# Substitutions in a minibinder against dTDP-4-dehydrorhamnose 3,5-epimerase

Target, a bacterial dTDP-4-dehydrorhamnose 3,5-epimerase: MRNDQVLITKLKVIQVEGGDVKHAFKSSEDSFKGFGEAYFSSIKAGHIKGWKRHTKMTCNLIVPIGTVKFVVGTEESGFKHFVIGEGNHCRISIPPDYWFAFKGVSDVDSLILNISDIEHSETESIKCDLDTFKYNWEN

Starting binder, 76 residues: NPQLVFNDGNITISLAYDDDEPIEEAVRDIVEEAIEAAAENGYTEEETVQLILDIIQAVLGVTEAEAERLYEEALQ

In silico complex, binder last:
Amino acid sequence: MRNDQVLITKLKVIQVEGGDVKHAFKSSEDSFKGFGEAYFSSIKAGHIKGWKRHTKMTCNLIVPIGTVKFVVGTEESGFKHFVIGEGNHCRISIPPDYWFAFKGVSDVDSLILNISDIEHSETESIKCDLDTFKYNWEN
Amino acid sequence: NPQLVFNDGNITISLAYDDDEPIEEAVRDIVEEAIEAAAENGYTEEETVQLILDIIQAVLGVTEAEAERLYEEALQ
Repeated sequence: MRNDQVLITKLKVIQVEGGDVKHAFKSSEDSFKGFGEAYFSSIKAGHIKGWKRHTKMTCNLIVPIGTVKFVVGTEESGFKHFVIGEGNHCRISIPPDYWFAFKGVSDVDSLILNISDIEHSETESIKCDLDTFKYNWEN
Repeated sequence: NPQLVFNDGNITISLAYDDDEPIEEAVRDIVEEAIEAAAENGYTEEETVQLILDIIQAVLGVTEAEAERLYEEALQ
């Protein structure tokens, strides 16, 4: 049962000599629902991963390197896309019961940070093949 | 349609556009929704424009310069 909307949050990038500081997630934000785990994953330029659906976890995804197209939706609502990464530093928060998939769209491989509100569990995590839902990745 | 919202660090805006519509219509929908939300929250003109550009970049995957071009075209 879905409880919340998919949320895109603009994040600060603080320019300093020697490199920038990219904000990720603060416990004081309304979208923070507790900490479960954090991990990095990567996706090669042009590659697509998914579909994945969580029944309990909220995923908070950030792309500090590269650029990633996220596609999110349900069978009932259809799917919408969001493009975040370098140059447009945002966090996408995906509540439970949304299907999502993602594609590396920058020329370089992309790094993704996931900060979730619960630890991963096989009992709430569902995957299906990319061709399960018809989505035009070229749009 | 999925419930989609954007937060610029201060306010939250619901986005009402379809992936299937032409890019020009998507940009106009974004502009209309962002202007309304910005006005309701007392944003300056400069803050409103930055909000619009941030949303266009996130939705369309374009640079800020291209977002500026798309925004200017939507005002015609």

The site spans two stretches of the target. The binder's first strand pairs with the backbone of target V6 to K10, while its N-terminus, the loop around position 19 and its second helix meet target residues between S77 and V83.

Every statement about binding here rests on computed structures and rankings, with no experimental measurement behind it. Each mutant is made from, and compared with, the template: the best design so far, initially the starting binder.

## Mutant 1

Two binder loop residues change: Q to E at position 3 and D to S at position 18. Q3 rests against target Q5, hydrogen bonds to it and pairs with the backbone of target V6, while D18 only grazes target K80.

Predicted binding is about the same, and the template stays. E3 keeps the contacts with target Q5 but loses the backbone bond, and S18 has no stable partner. Binder Q57 gains a backbone hydrogen bond to target N88, which may offset the loss.

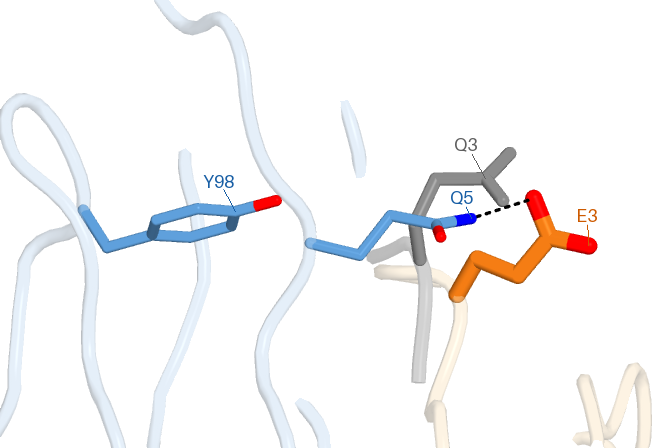
Q to E at position 3 near target Q5 and Y98, with the old side chain in gray, the new one in orange and target residues in blue. The close-ups each come from a single predicted structure, whose polar contacts are dashed; a bond that most other predictions lack is treated as absent in the text.

## Mutant 2

The substitution is V to H at position 5, in the binder's first strand. V5 lies against target Q5 and L7 and forms backbone hydrogen bonds with target V6 and I8.

The mutant ranks lower and is dropped. Its placement on the target is too uncertain for contacts to be assigned. Histidine, more polar and less inclined to form strands than valine, may unsettle the pairing.

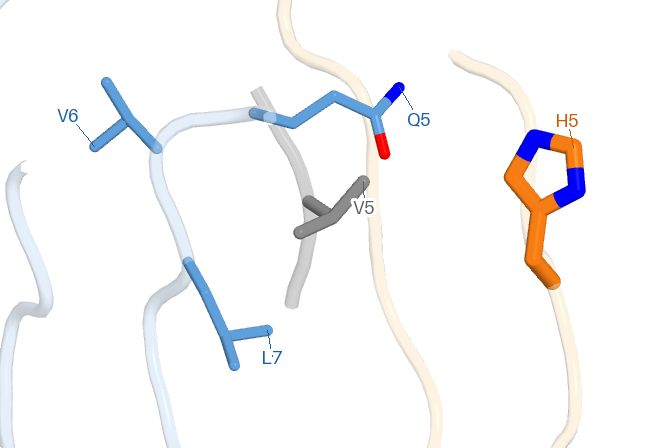
V to H at position 5, with the mutant laid onto the template's pose beside target Q5, V6 and L7.

## Mutant 3

The binder's second helix receives V to I at position 59. V59 touches the target through a backbone hydrogen bond to H81.

The ranking hardly moves, so valine stays. I59 keeps that bond and also reaches target F82, but the added hydrophobic contact apparently brings little net benefit.

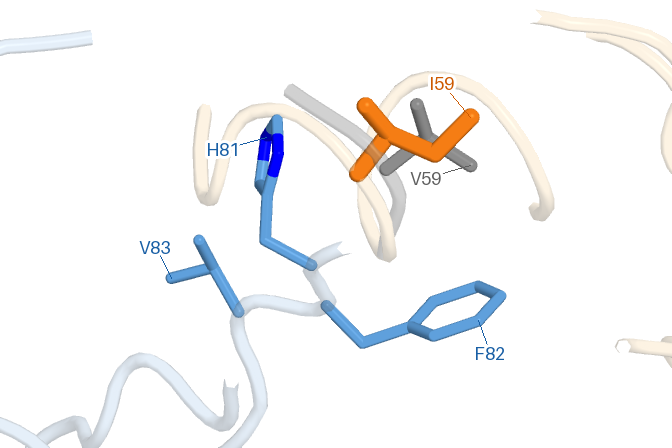
V to I at position 59, with target H81, F82 and V83.

## Mutant 4

This mutant carries D to Q at position 19, in a binder loop. D19 sits against target K80 and hydrogen bonds to both the backbone and side chain of target H81.

Computed binding holds level, and the template is unchanged. Q19 still touches target K80, but its bonds to H81 disappear, as does the one from binder V59. These polar contacts seem dispensable in this template.

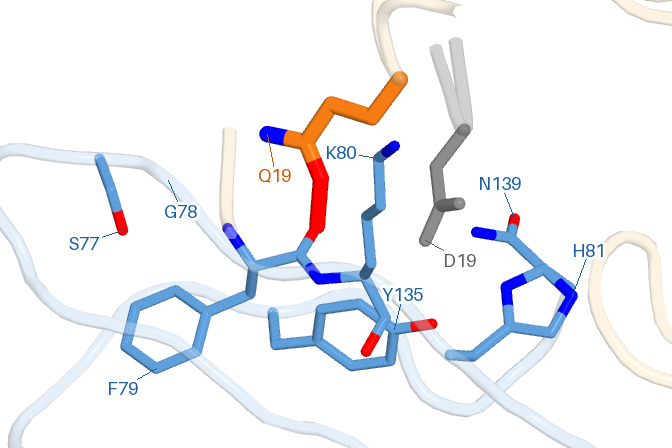
D to Q at position 19, with nearby target residues including K80 and H81.

## Mutant 5

Near the binder's N-terminus, the substitution is P to E at position 2. The proline nestles against target S77, G78, F79, K80 and Y98.

The mutant is predicted to bind about as well as the template, which stays. E2 touches target S77 and Y98 and hydrogen bonds to the latter. Binder N1 loses target S77 and K80, and Q3 its packing against target Q5, suggesting that this end can rearrange at little cost.

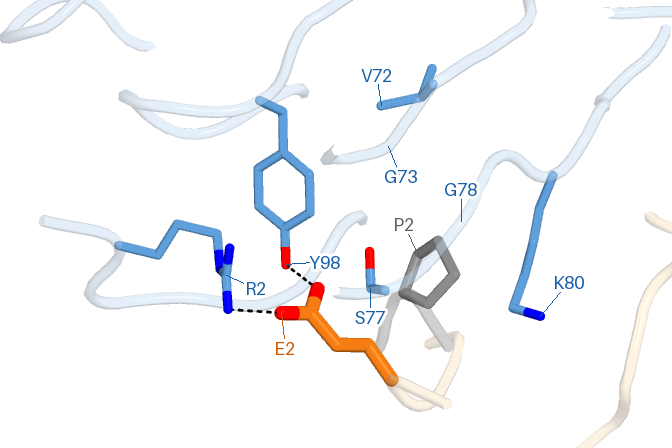
P to E at position 2, among target residues including S77, K80 and Y98.

## Mutant 6

The binder's second helix takes A to V at position 58. A58 forms a backbone hydrogen bond with target V83.

Predicted binding is far stronger, and this mutant becomes the template. V58 keeps the bond and packs against target I8 and F82, while binder L4 also gains contact with I8. Valine probably fills a hydrophobic gap that alanine is too small to occupy, bridging the two stretches of the site. The gain comes although binder N1 loses target S77 and K80, and Q3 its packing against target Q5.

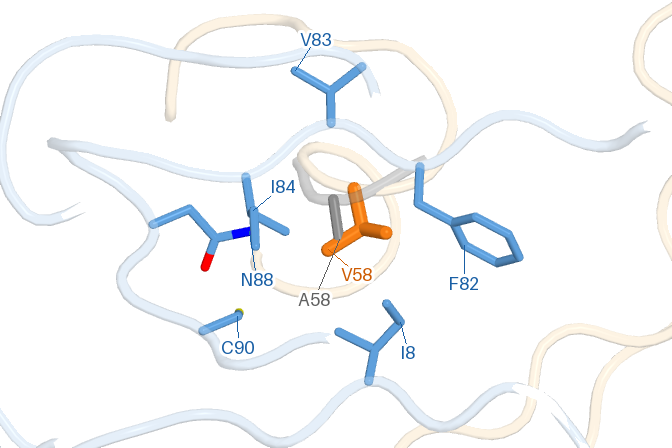
A to V at position 58, with target residues including I8, F82 and V83.

## Mutant 7

The binder strand receives V to M at position 5. In this template, V5 contacts target Q5 and L7 and pairs with the backbone of target I8.

The mutant comes out behind in the prediction and is set aside. M5 keeps these contacts and adds a backbone bond to target V6, and binder N1 and Q3 regain contacts, so the contacts do not explain the result. Flexible methionine may support the strand less well than β-branched valine.

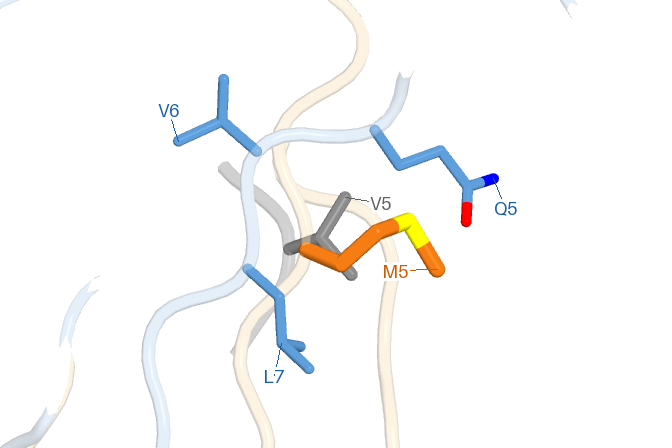
V to M at position 5, beside target Q5, V6 and L7.

## Mutant 8

Two substitutions come together: Q to P at position 3 and V to I at position 5. Binder Q3 only brushes target Q5 and K80, while V5 lies against target Q5 and L7 and pairs with I8.

Computed binding goes up, and both substitutions enter the template. The new residues touch what the old ones did. Target K80 gains a hydrogen bond from the backbone of binder P2 and a salt bridge with binder D19, while binder Y17 and D19 lose bonds to the backbone of target H81. Proline may stiffen the loop, and isoleucine preserves β-branching, but this mutant cannot separate their effects.

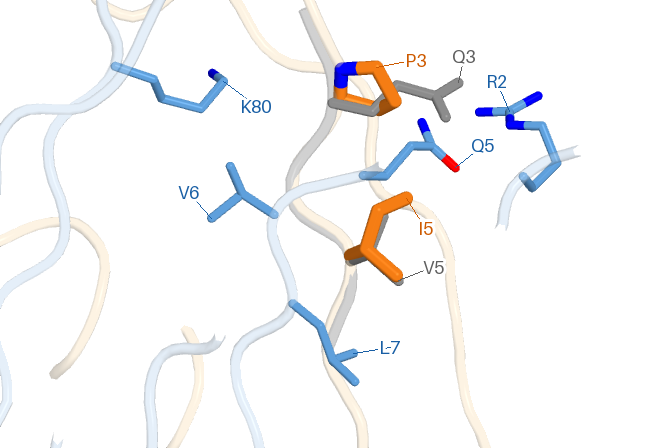
Q to P at position 3 and V to I at position 5, with target residues including Q5, L7 and K80.

## Mutant 9

Further along the binder strand, the substitution is N to L at position 7. N7 pairs with the backbones of target I8 and K10 and rests against target T9.

This mutant is predicted to bind worse, so asparagine stays. L7 keeps those contacts and reaches the target's M1 and L7, and binder F6 and D8 meet target K10. Binder D19, however, loses its salt bridge with target K80. That loss may matter, or the position may simply suit a small polar residue.

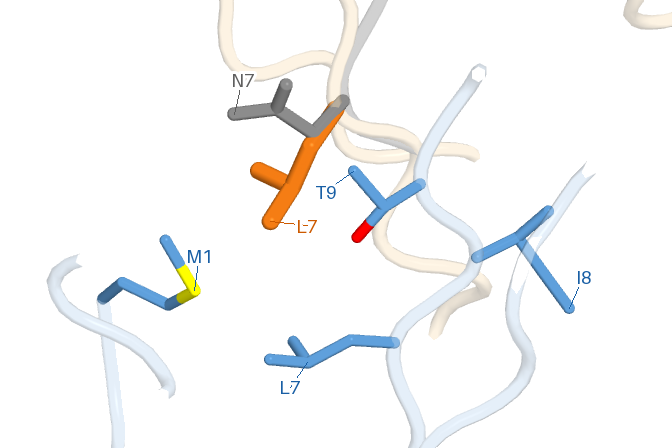
N to L at position 7, with target M1, L7, I8 and T9.

## Mutant 10

The substitution P to Q at position 3 restores the binder's original loop residue while retaining I5. P3 makes only glancing contact with target Q5 and K80.

The reversion ranks lower, and the template keeps proline. Q3 touches the same residues just as lightly. This isolates a contribution from proline, probably through its restriction of the backbone just ahead of the strand.

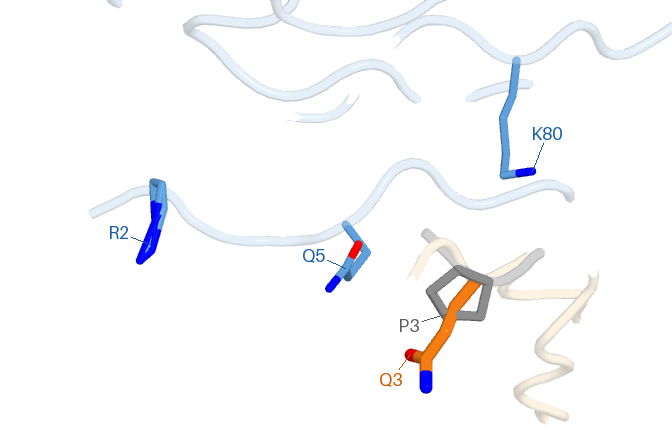
P to Q at position 3, near target R2, Q5 and K80.

## Mutant 11

The binder's second helix receives V to A at position 59. The valine's contact is a backbone hydrogen bond to target H81.

The mutant comes out ahead in the prediction and becomes the template. A59 keeps the bond. Binder N1 gains hydrogen bonds to the backbones of target S77 and F79, and binder D19 to that of target H81. Since isoleucine brings no gain here, bulk seems unnecessary, and alanine may favor the helix or let neighboring segments settle against the target.

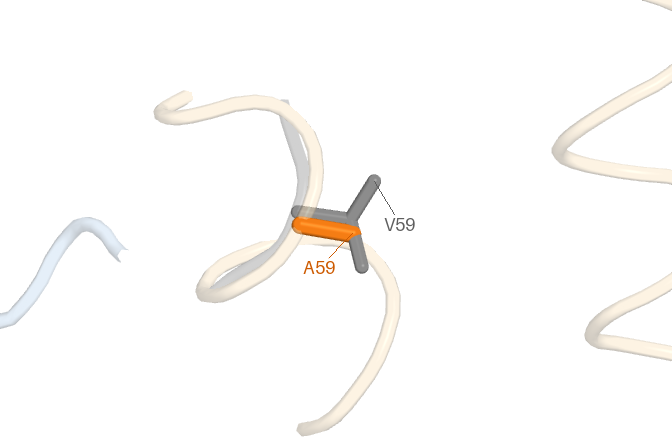
V to A at position 59, with no target residue close enough to be drawn.

## Mutant 12

This mutant carries P to F at position 2. Binder P2 contacts target S77 and K80, and its backbone hydrogen bonds to K80.

Predicted binding is essentially unchanged, and proline stays. F2 spreads across target V6, V72, G73, S77, K80 and F82, while binder N1 loses hydrogen bonds to target F79 and K80. The added packing and lost polar contacts may cancel.

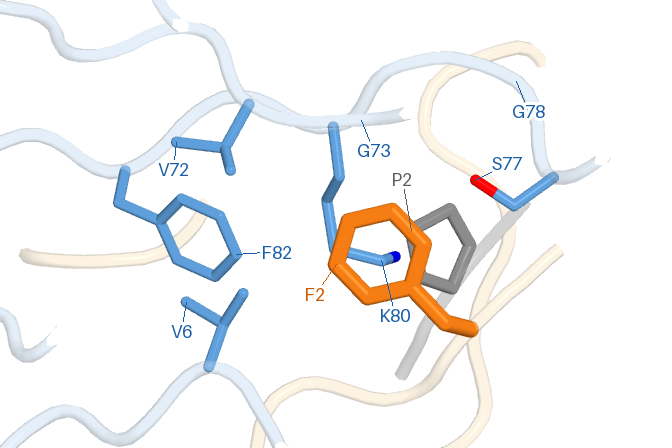
P to F at position 2, among target residues including V6, V72, K80 and F82.

## Mutant 13

The binder strand takes N to R at position 7, where asparagine touches target T9 and pairs with target I8 and K10.

Computed binding goes down, and the template stands. R7 preserves those contacts. Binder P2 gains target F79, binder F6 and D8 gain target K10, and N1 loses its bond to the F79 backbone. The contacts offer no clear cause, although leucine produces the same shift toward K10, hinting that larger side chains alter how the strand sits.

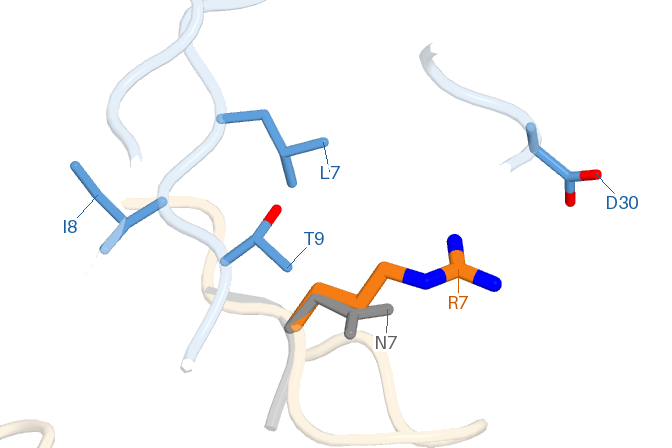
N to R at position 7, with target L7, I8, T9 and D30.

## Mutant 14

Here D to S at position 18 appears alone. D18, in a binder loop, lies at the fringe of target K80.

The two designs rank about equally, so the template stays. S18 is just as peripheral, and binder N1 loses its backbone bond with target S77. The negative charge at position 18 appears to contribute little.

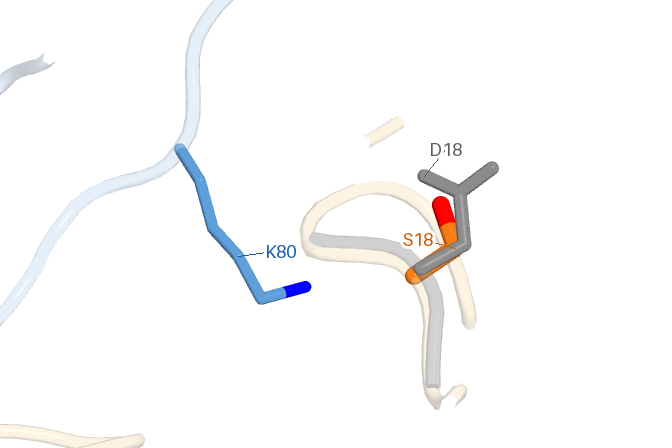
D to S at position 18, beside target K80.

## Mutant 15

This mutant combines N to R at position 7 with E to R at position 64. Binder N7 contacts target I8, T9 and K10, whereas E64, in the third helix, has no lasting contact with the target.

Predicted binding is weaker, and neither substitution is kept. R7 retains the strand contacts and adds a salt bridge with target D30, R64 finds no steady partner, and binder D54 loses its backbone bond to target N88. Because R7 also ranks lower alone, it is the likelier cause, despite the salt bridge.

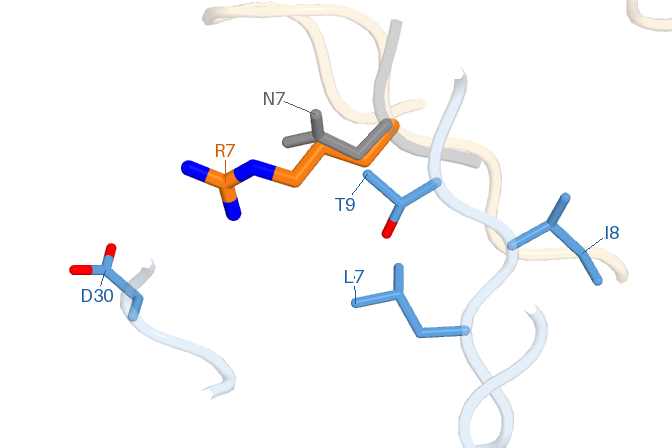
N to R at position 7 in the double mutant, with target L7, I8, T9 and D30.

## Mutant 16

The substitutions are P to K at position 2 and L to R at position 4. Binder P2 contacts target S77 and K80, and L4, in the first strand, packs against target I8 and F82.

The mutant ranks far lower and is discarded. K2 only skims target S77, K80 and Y98. R4 touches target K80 and F82 but loses I8, and its positive charge lies near that of K80. Binder N1 and Y17 also lose hydrogen bonds. Charge repulsion and disrupted hydrophobic packing are plausible causes, though neither substitution is tested alone.

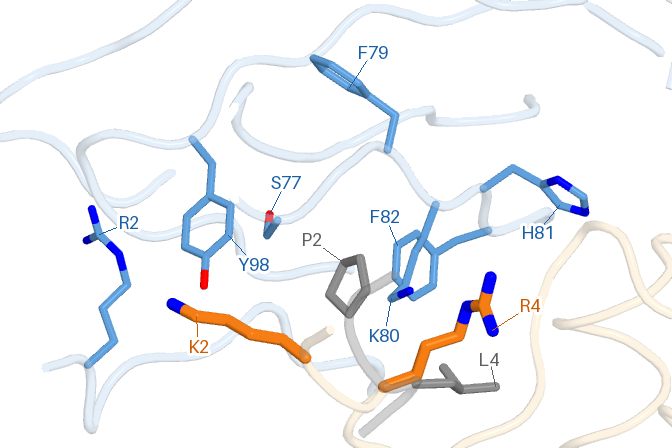
P to K at position 2 and L to R at position 4, with target residues including S77, K80, F82 and Y98.

## Mutant 17

The binder's second helix takes Q to M at position 57. Q57 leans against target N88.

Computed binding shows no clear change, and glutamine stays. M57 makes the same contact, suggesting that it does not depend on the glutamine amide.

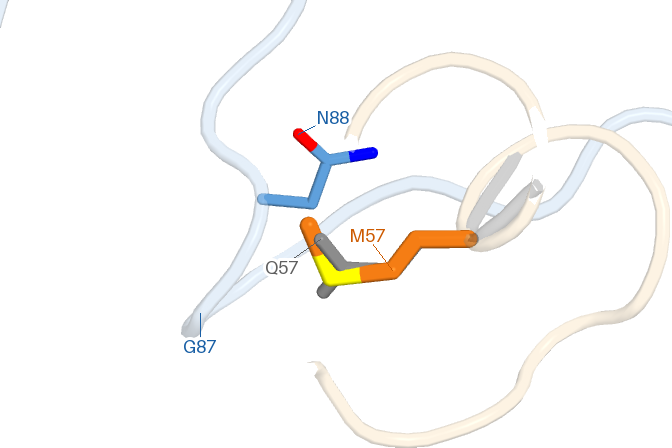
Q to M at position 57, beside target G87 and N88.

## The final design

The best design overall is mutant 11: NPPLIFNDGNITISLAYDDDEPIEEAVRDIVEEAIEAAAENGYTEEETVQLILDIIQVALGVTEAEAERLYEEALQ

It carries Q to P at position 3, V to I at position 5, A to V at position 58 and V to A at position 59. It is predicted to bind far better than the starting binder, and its interface is modelled with confidence.

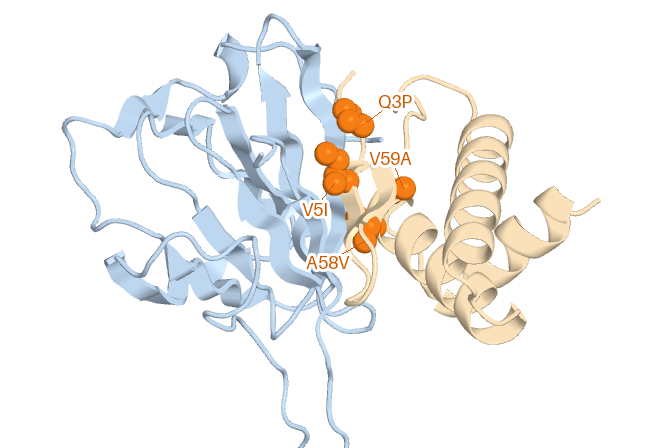
The final complex, with the target in pale blue, the binder in pale orange and side chains that differ from the start as orange spheres.

## What this target wants from a binder

The predictions favor a binder that pairs a strand with target I8 and K10 and covers target I8 and F82 with hydrophobic side chains. Binder L4 and V58 provide that cover, helped by F6 on I8, and valine at position 58 gives the one large gain. Around this core, they favor proline at position 3, a β-branched hydrophobic residue at 5, asparagine at 7 and a small alanine at 59.

Polar contacts line the edge, including salt bridges from binder D19 to target K80 and from binder D54 to target K10, although glutamine is tolerated at 19 in the starting design and position 54 is untested. Positions 2, 18 and 57 accept the single substitutions tried with little effect.

The predictions disfavor histidine or methionine at position 5, leucine or arginine at 7, and paired positive charges at 2 and 4 beside target K80. Extra contacts alone are a poor guide, since added bulk clearly raises predicted binding only at position 58, where it meets target I8 and F82 together.